# Designing a helical minibinder against Smc

A single tyrosine stands out among the aliphatic and charged side chains of this largely helical site on the chromosome partition protein Smc. All structures and binding effects described here were inferred by computation, and none was observed in an experiment.

Target sequence: MKKIINSVNEKLESLILKYKDSIDEANNKIVGELNAQHKRLQNIQNKIQELSIDYRNLEQAILKDKNEAIVPSLKDLKRSCSEKLKLSEEIKKDILFIIENLHKEIRSNNKEFRLFKEKIQTIQNSITDLCKN

Starting binder: SEKRYKKAVKKLEKAIANAEKVLAGDSSSDEVLKALQNIVDALADALDAVEDLAADPSGDYRPKIKAGFKLIRKGLDIAQKLLDVLKEMKAQ

Predicted complex (target, then binder):
């Protein structure tokens, strides 16, 4: 029945826009998470820089200080700083991995939209062909 | 919002299963047309439900959204098969 085919064709034309809105909404949430992760990355990079400066200053203080009484305490602080640096580098790697996966998700969502649009267009061409003689 | 998603998914799964039965049998052109209409109606409902779930701030629904799009893509493949059958029937 041609009335059913016309109804199907009208719904198909709206589906591309609905699918794009769904993808854009999902991607907007991912962009929000990316922004949060980039702020975390900047914060941990700043912490690593501060710890690196502290480590260097502790090295210089150990070399300059002739007072044997405080050198063991300075060495303990240096070891603690080194341990914090190692932990901070691990956190940074975790953040970069999350960022990479969030970008992969956006690319996957965009690919899904392209495939969906292509399938709808193929179906619309089939409807056009069917409605010809 | 999760209730509407589940209902829409179930409707689309049922429409796909019915369409697969219509494709496997000796169906009339009217039966194929009705299966096509049901699939497209269910696809529209499923897309609305996925959009509502994507906009829902109350939880992390990304796995369900991805599953919904996969099912929608399967529904489109079935719709194409139904149209191919109608074209063959018209060519006869």
């Amino acid at each position: 029945m041609k009335k059913i085919i016309n109804s199907v064709n009208e719904k198909l034309e709206s589906l591309i826009l609905k699918y794009k809105d769904s993808i854009d909404e999902a991607n907007n949430k991912i962009v929000g998470e990316l922004n949060a992760q980039h702020k975390r990355l900047q914060n941990i990079q700043n912490k690593i820089q501060e710890l690196s400066i502290d480590y260097r200053n502790l090295e210089q203080a150990i070399l300059k200080d002739k007072n044997e009484a405080i050198v063991p305490s300075l060495k303990d602080l240096k070891r603690s700083c080194s341990e914090k640096l190692k932990l901070s580098e691990e956190i940074k790697k975790d953040i970069l991995f999350i960022i990479e996966n969030l970008h992969k998700e956006i690319r996957s969502n965009n690919k899904e939209f392209r495939l969906f649009k292509e399938k709808i267009q193929t179906i619309q061409n089939s409807i056009t062909d069917l409605c010809k003689n | 919002s999760e209730k509407r998603y589940k209902k829409a998914v179930k409707k689309l799964e049922k429409a796909i299963a019915n369409a697969e039965k219509v494709l496997a049998g000796d169906s009339s052109s009217d039966e194929v047309l009705k299966a096509l209409q049901n699939i497209v109606d269910a696809l529209a409902d499923a897309l609305d439900a996925v959009e509502d779930l994507a906009a829902d701030p109350s939880g992390d629904y990304r796995p369900k959204i991805k599953a919904g799009f996969k099912l929608i893509r399967k529904g489109l493949d079935i719709a194409q098969k139904l149209l191919d059958v109608l074209k063959e029937m018209k060519a006869q």

The 92-residue binder met the target through its second and third helices. In each round, a script made changes to the incumbent, the best design up to then.

## Round 1

The changes were p.Ala55Tyr, p.Leu86Asp and p.Lys87His. Binder Ala55 had rested against target Glu25, while Leu86 and Lys87 flanked target Leu130, the lysine also pairing with target Asp129.

The variant scored far below the incumbent and could not be placed reliably on the target. A carboxylate beside Leu130 and a lost salt bridge were plausible causes.

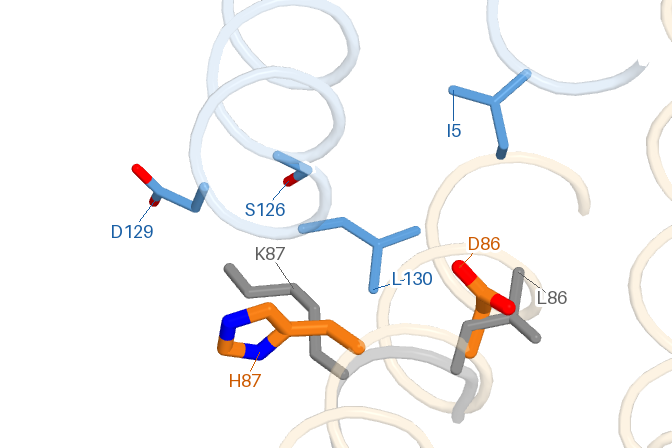
Changes p.Lys87His and p.Leu86Asp, overlaid on the earlier pose near target Asp129 and Leu130, with old side chains gray, new ones orange and target residues blue. In every panel, a dashed line is a polar contact in that particular model; the description keeps to bonds found in a majority of the models.

## Round 2

Here p.Arg73Lys accompanied p.Leu86Lys. Binder Arg73 had formed a salt bridge with target Glu112, near the like-charged Lys119, and Leu86 had covered target Leu130.

This pair scored below the incumbent, with no dependable binding geometry. Position 73 stayed positive, so suspicion fell more on the charge introduced at 86.

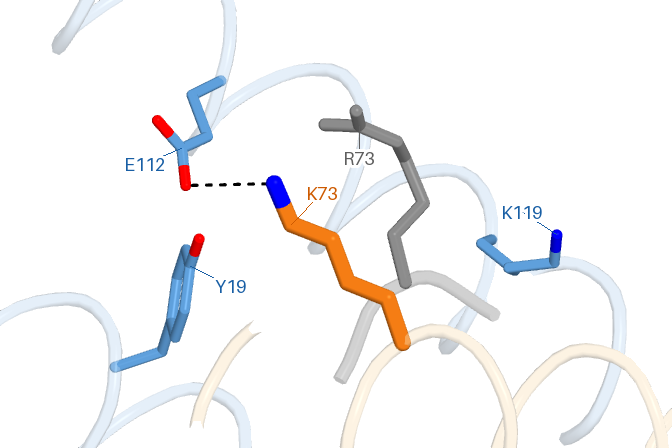
Change p.Arg73Lys with target Tyr19, Glu112 and Lys119.

## Round 3

Next came p.Leu83Met, again with p.Leu86Lys. Binder Leu83 had nestled against target Ile123, Ser126 and Ile127, next to Leu86's contact with target Leu130.

The result scored far below the incumbent, its placement uncertain. Every variant with a charge at 86 had lost ground, suggesting that Leu130 needed a nonpolar partner, although that change was never tested alone.

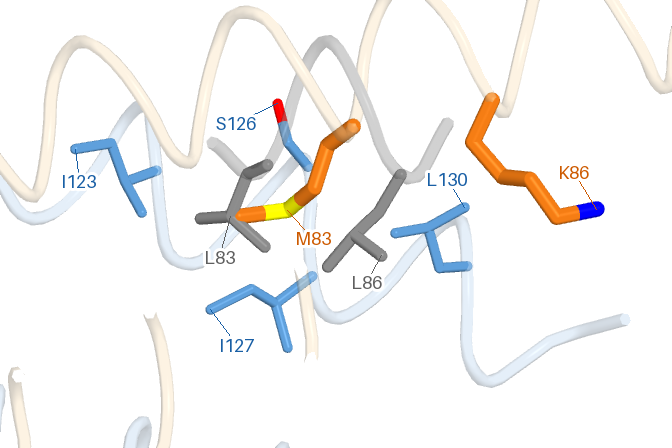
Changes p.Leu83Met and p.Leu86Lys with target Ile123, Ser126, Ile127 and Leu130.

## Round 4

This round combined p.Val50Leu and p.Ile72Met. Binder Val50 had made no lasting target contact, and Ile72 had leaned on target Phe116.

The design scored above the incumbent and replaced it, carrying both changes forward. Leu50 grazed target Ser22, and Met72 brushed target Tyr19 and Phe116. Binder Val40 lost target Val8, and Phe69 lost target Ser22. Longer nonpolar side chains may have bridged the gap better, but such light contacts hardly explained the gain.

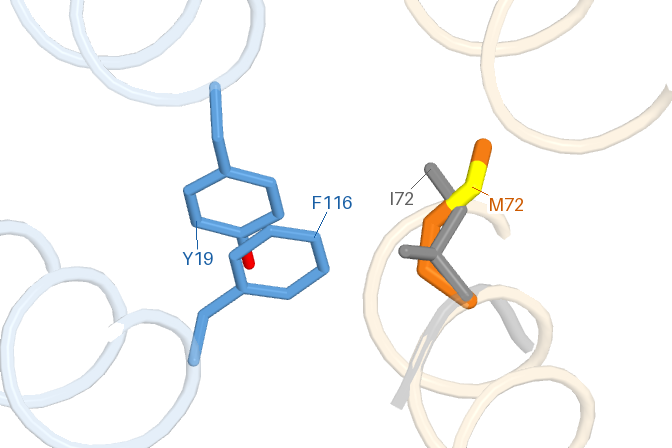
Change p.Ile72Met with target Tyr19 and Phe116.

## Round 5

The changes were p.Gly25Ser, p.Glu51Gln and p.Ile65Val. Of the old residues, only Glu51 had steadily touched the target, at the similarly negative Asp21.

The variant scored about level with the incumbent, which stayed. Gln51 hydrogen-bonded to target Ser22 and the Lys18 backbone, while Ser25 and Val65 made no lasting contact. Binder Asp56 lost its hydrogen bond to target Lys29, and any relief of repulsion brought no net benefit.

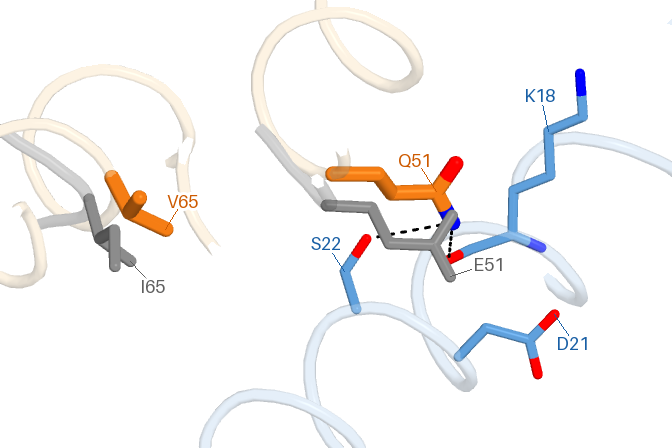
Changes p.Glu51Gln and p.Ile65Val with target Lys18, Asp21 and Ser22.

## Round 6

Alongside p.Asp45Glu and p.Arg62Ser, p.Ile65Val returned. Binder Arg62 had skimmed target Leu102, and the other two had no stable partners.

The combination scored far below the incumbent, and no trustworthy complex emerged. Since Val65 had been tolerated before, the likelier cause lay elsewhere, perhaps in removing a positive charge near target Glu105.

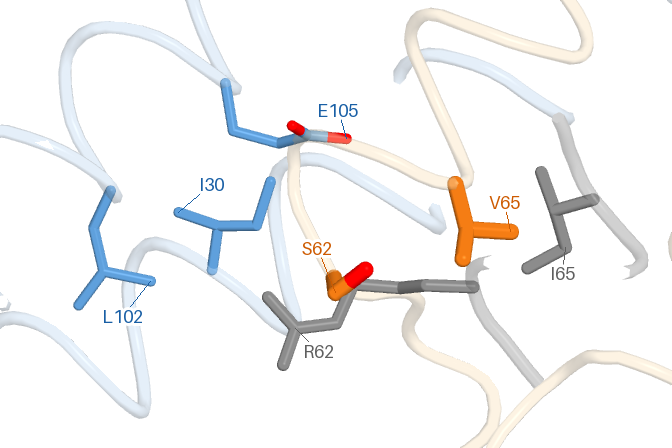
Changes p.Arg62Ser and p.Ile65Val, overlaid on the earlier pose with target Ile30, Leu102 and Glu105.

## Round 7

This round paired p.Leu33Glu with p.Ala55Asp. Binder Leu33 had sat against target Met1, Ile4 and Ile5, and Ala55 against target Glu25.

Together they scored far below the incumbent. Binder Glu33 kept Met1 and Ile4 but lost Ile5, and Asp55 lay close to Glu25. Both carboxylates looked ill suited, one facing a hydrophobic patch and the other another acid.

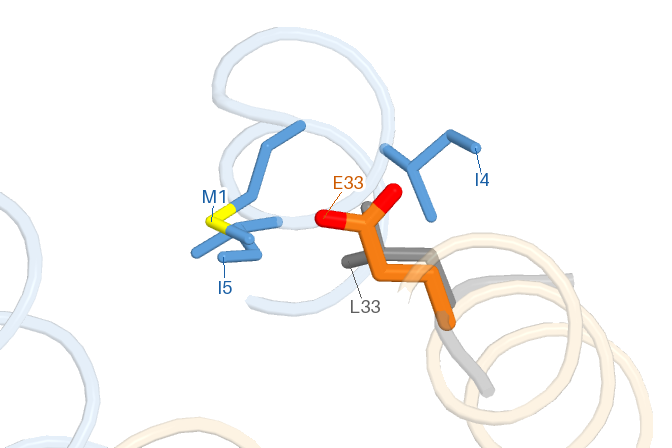
Change p.Leu33Glu with target Met1, Ile4 and Ile5.

## Round 8

The changes were p.Leu36Ala, p.Ala44Ser and p.Gln92Lys. Binder Leu36 had covered target Val8, Ala44 had grazed target Leu15 and Lys18, and Gln92 had no regular partner.

This design scored far below the incumbent. Ser44 gained a hydrogen bond to Lys18, but neither Ala36 nor Lys92 held a target contact. Losing the leucine's hydrophobic bulk probably outweighed the new bond, even though binder Gln37 now reached Val8.

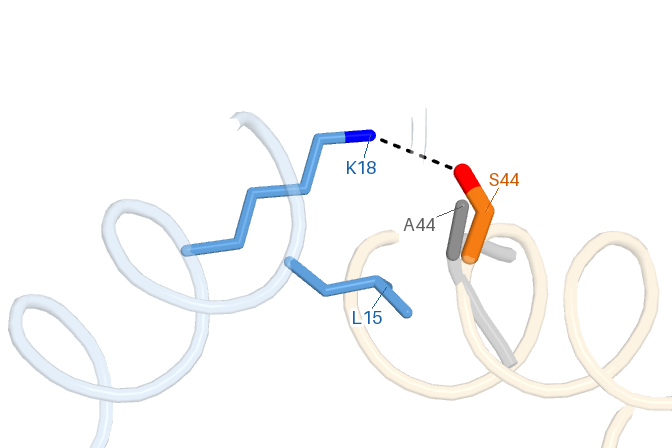
Change p.Ala44Ser with target Leu15 and Lys18.

## Round 9

Next were p.Leu53Ala, p.Asp56His and p.Arg62Glu. Binder Leu53 had brushed target Lys29, Asp56 had made a backbone hydrogen bond with that lysine, and Arg62 had lightly met target Leu102.

The variant scored below the incumbent. Ala53 and His56 both lost Lys29, and Glu62 sat near target Glu105. As in round 6, position 62 may have needed its positive charge beside this acid.

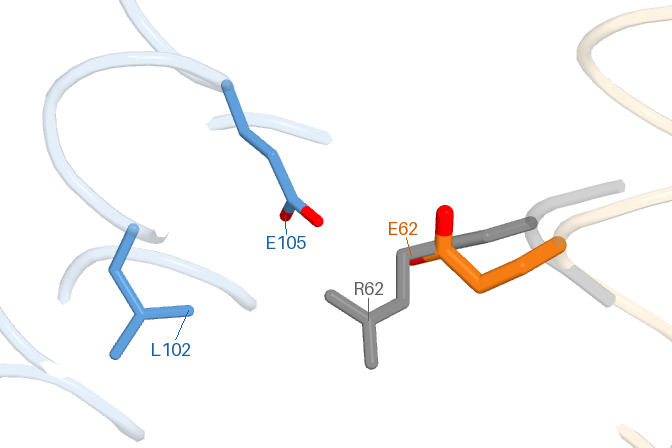
Change p.Arg62Glu with target Leu102 and Glu105.

## Round 10

Here p.Gln37Val joined p.Leu86Met. Binder Gln37 had lain against target Ile4, and Leu86 against target Leu130.

The pair scored below the incumbent. Val37 only skimmed target Ile4 and Val8, while Met86 retained Leu130. Binder Leu33 lost target Ile5, and Lys87 moved from Leu130 to target Ser126. Both ends of the interface seemed to need the right shape as well as hydrophobicity.

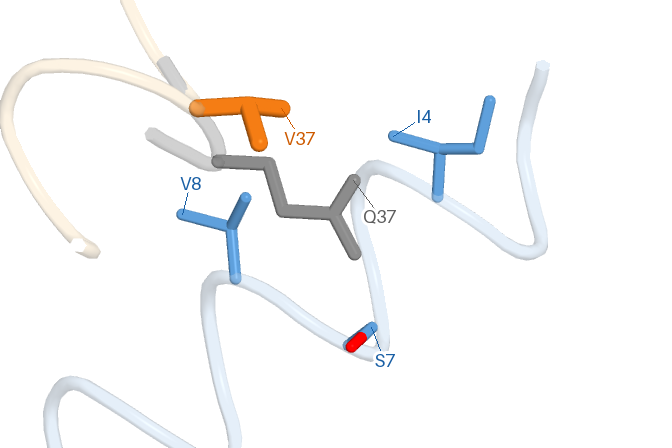
Change p.Gln37Val with target Ile4, Ser7 and Val8.

## Round 11

This round brought back p.Leu33Glu, with p.Ala54Ser and p.Gln80Glu. Binder Leu33 had covered target Met1, Ile4 and Ile5. Ala54 had touched target Glu25 and made a backbone hydrogen bond with Lys29, and Gln80 had contacted target Ile123 and hydrogen-bonded to Ser126.

The outcome was a score below the incumbent's. Binder Glu33 again missed Ile5, Ser54 kept only the Lys29 bond, and Glu80 traded Ser126 for a salt bridge with target Lys119. That pairing apparently could not offset the lost contacts.

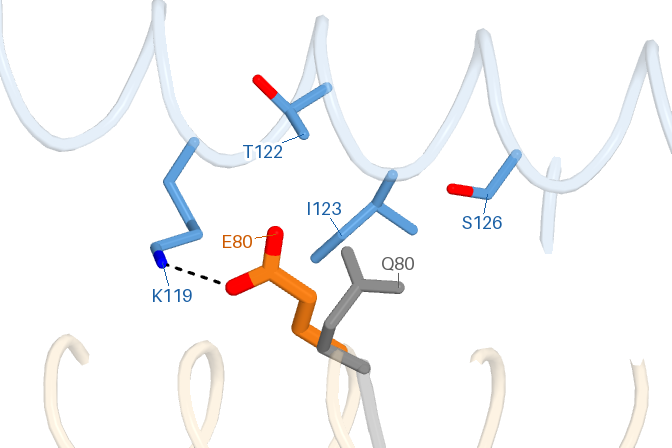
Change p.Gln80Glu with target Lys119, Thr122, Ile123 and Ser126.

## Round 12

The changes were p.Glu51Ala, p.Lys66Arg and p.Lys87Gly. Binder Glu51 had abutted target Asp21, Lys66 had grazed target Glu105, and Lys87 had rested on target Leu130.

The variant scored roughly the same as the incumbent and was not kept. Ala51 met target Ser22 with a backbone hydrogen bond, Arg66 bonded to target Ser108, and Gly87 scarcely reached Leu130. These positions were either tolerant or had effects that cancelled.

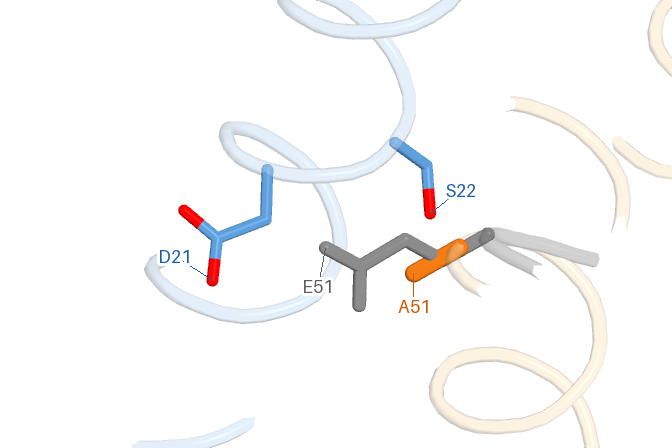
Change p.Glu51Ala with target Asp21 and Ser22.

## Round 13

Both p.Glu51Gln and p.Ile65Val reappeared, now with p.Phe69Gly. Binder Glu51 had faced target Asp21, Ile65 had lacked a steady partner, and Phe69 had pressed against target Tyr19, Ile23 and Glu112.

The design scored far above the incumbent and succeeded it with all three changes. Gly69 only brushed Tyr19 and Glu112, but Val65 now lay against Tyr19 and Ile23, with a backbone hydrogen bond to the tyrosine. Binder Leu50 also reached Tyr19, Gln51 settled on target Lys18, and Tyr61 bonded to the target's Ser22 backbone.

Gln51 and Val65 had brought no gain in round 5, alongside Ser25. This suggested that removing the phenyl ring let neighbouring residues close around Tyr19, although Gly69 was never tested alone.

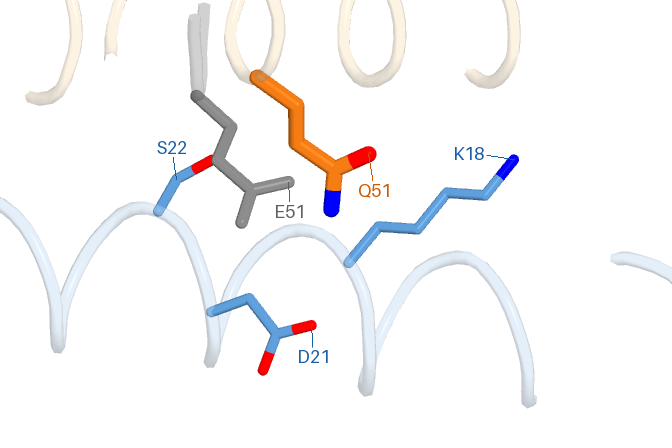
Change p.Glu51Gln with target Lys18, Asp21 and Ser22.

## Round 14

Next came p.Leu50Tyr, p.Leu76Ile and p.Lys87Asn. Binder Leu50 had touched target Tyr19 and Ser22, and Leu76 had fitted among target Phe116, Lys119, Ile120 and Ile123. Lys87 had paired with target Asp129 and rested on Leu130.

This set scored far below the incumbent. Tyr50 lost Tyr19, Ile76 lost Ile123, and Asn87 exchanged the salt bridge for hydrogen bonds to the target backbone. Binder Tyr61 also let go of target Ser22 and Glu25, so a ring at 50 may have pried that region open.

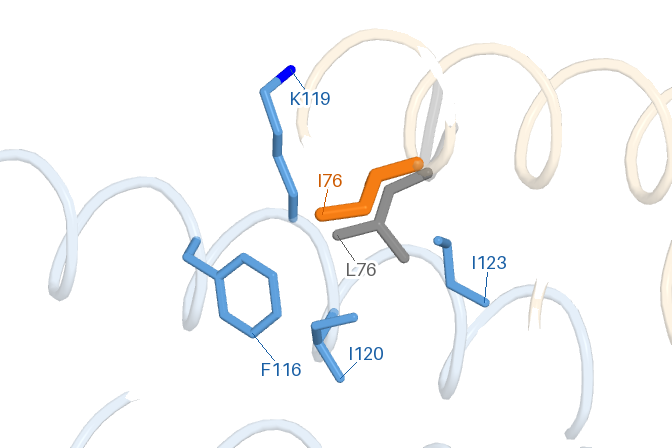
Change p.Leu76Ile with target Phe116, Lys119, Ile120 and Ile123.

## Round 15

The changes were p.Leu33Val, p.Lys66Thr and p.Gly69Val. Binder Leu33 had covered target Met1, Ile4 and Ile5. Lys66 had hydrogen-bonded to target Ser108 and touched Glu112, and Gly69 had skimmed target Tyr19 and Glu112.

Scoring far below the incumbent, the variant had no credible docked arrangement. Valine may have crowded the space freed at 69, but the shorter side chains at 33 and 66 could also have contributed.

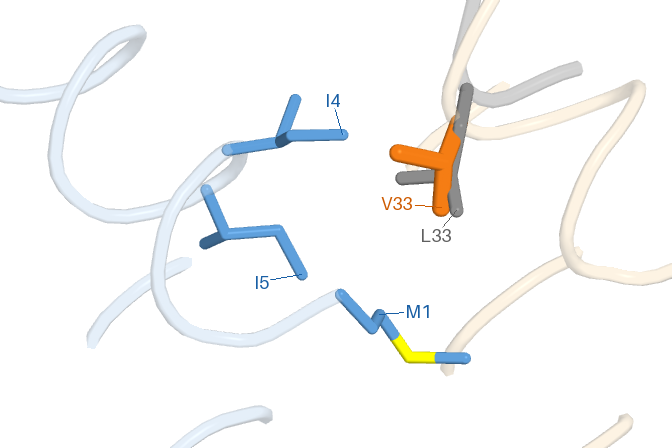
Change p.Leu33Val with target Met1, Ile4 and Ile5.

## Round 16

This round introduced p.Leu50Phe, p.Val65Tyr and p.Arg73Tyr. Binder Leu50 had met target Tyr19 and Ser22, and Val65 target Tyr19 and Ile23. Arg73 had paired with target Glu112 while lying along Leu115 and Phe116.

The aromatic trio scored far below the incumbent. Phe50 lost steady contact, Tyr65 left Tyr19 and bonded to Ser22, and Tyr73 replaced the salt bridge with bonds to the target backbone. Binder Tyr61 again lost Ser22, consistent with crowding near Tyr19.

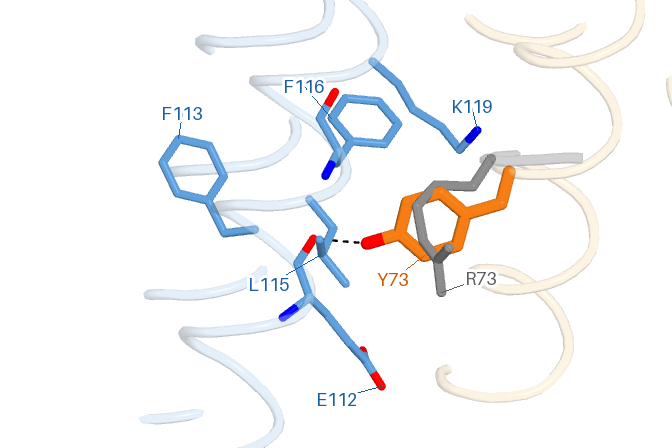
Change p.Arg73Tyr with target Glu112, Phe113, Leu115, Phe116 and Lys119.

## Round 17

Here p.Val65Thr accompanied p.Asp77Trp. Binder Val65 had lain against target Tyr19 and Ile23, and Asp77 had formed a salt bridge with target Lys119.

The pair scored below the incumbent. Thr65 kept Ile23 and the backbone hydrogen bond to Tyr19 but no longer nestled against the tyrosine, while Trp77 merely grazed Lys119. Reduced nonpolar contact and the missing charge pair probably both mattered.

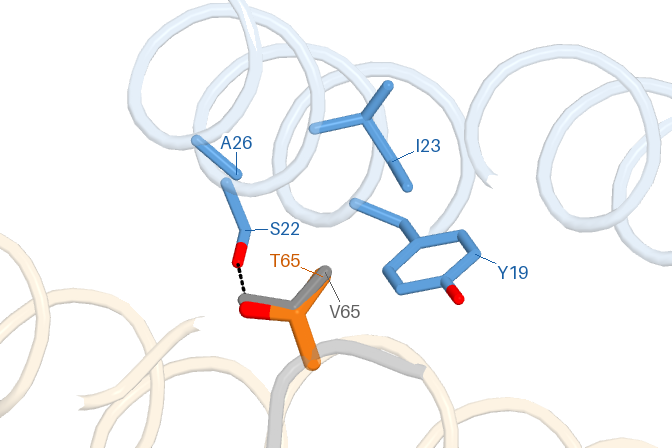
Change p.Val65Thr with target Tyr19, Ser22, Ile23 and Ala26.

## The final design and what the target wants

The best design came from round 13 and carried p.Val50Leu, p.Glu51Gln, p.Ile65Val, p.Phe69Gly and p.Ile72Met. It scored far above the start, with a confidently predicted interface.

Final binder: SEKRYKKAVKKLEKAIANAEKVLAGDSSSDEVLKALQNIVDALADALDALQDLAADPSGDYRPKVKAGGKLMRKGLDIAQKLLDVLKEMKAQ

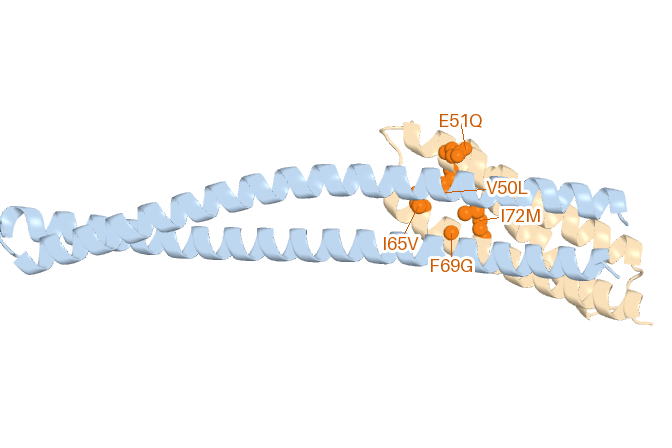
The final complex, with the target pale blue, the binder pale orange and side chains differing from the start as orange spheres.

The predictions favored a long aliphatic stripe on the binder. Leu33, Leu36, Val40, Leu43 and Leu47 followed the target from Met1 to Tyr19, while Leu76, Leu83 and Leu86 ran from target Phe116 to Leu130. Around target Tyr19, they favored nonaromatic Leu50, Val65 and Met72, with glycine leaving room at 69 and Tyr61 lying across target Ser22 to Lys29.

Complementary charges bordered this stripe. Binder Asp41, Asp48 and Asp77 paired with target Lys11, Lys18 and Lys119, respectively. Binder Arg62 paired with target Glu33 and Glu105, Arg73 with target Glu112, and Lys87 with target Asp129.

Although changes always came in combination, the predictions argued against charges at binder positions 33 and 86, shorter side chains at 33 and 36, acids at 55 and 62, and added bulk at 50, 65 and 69.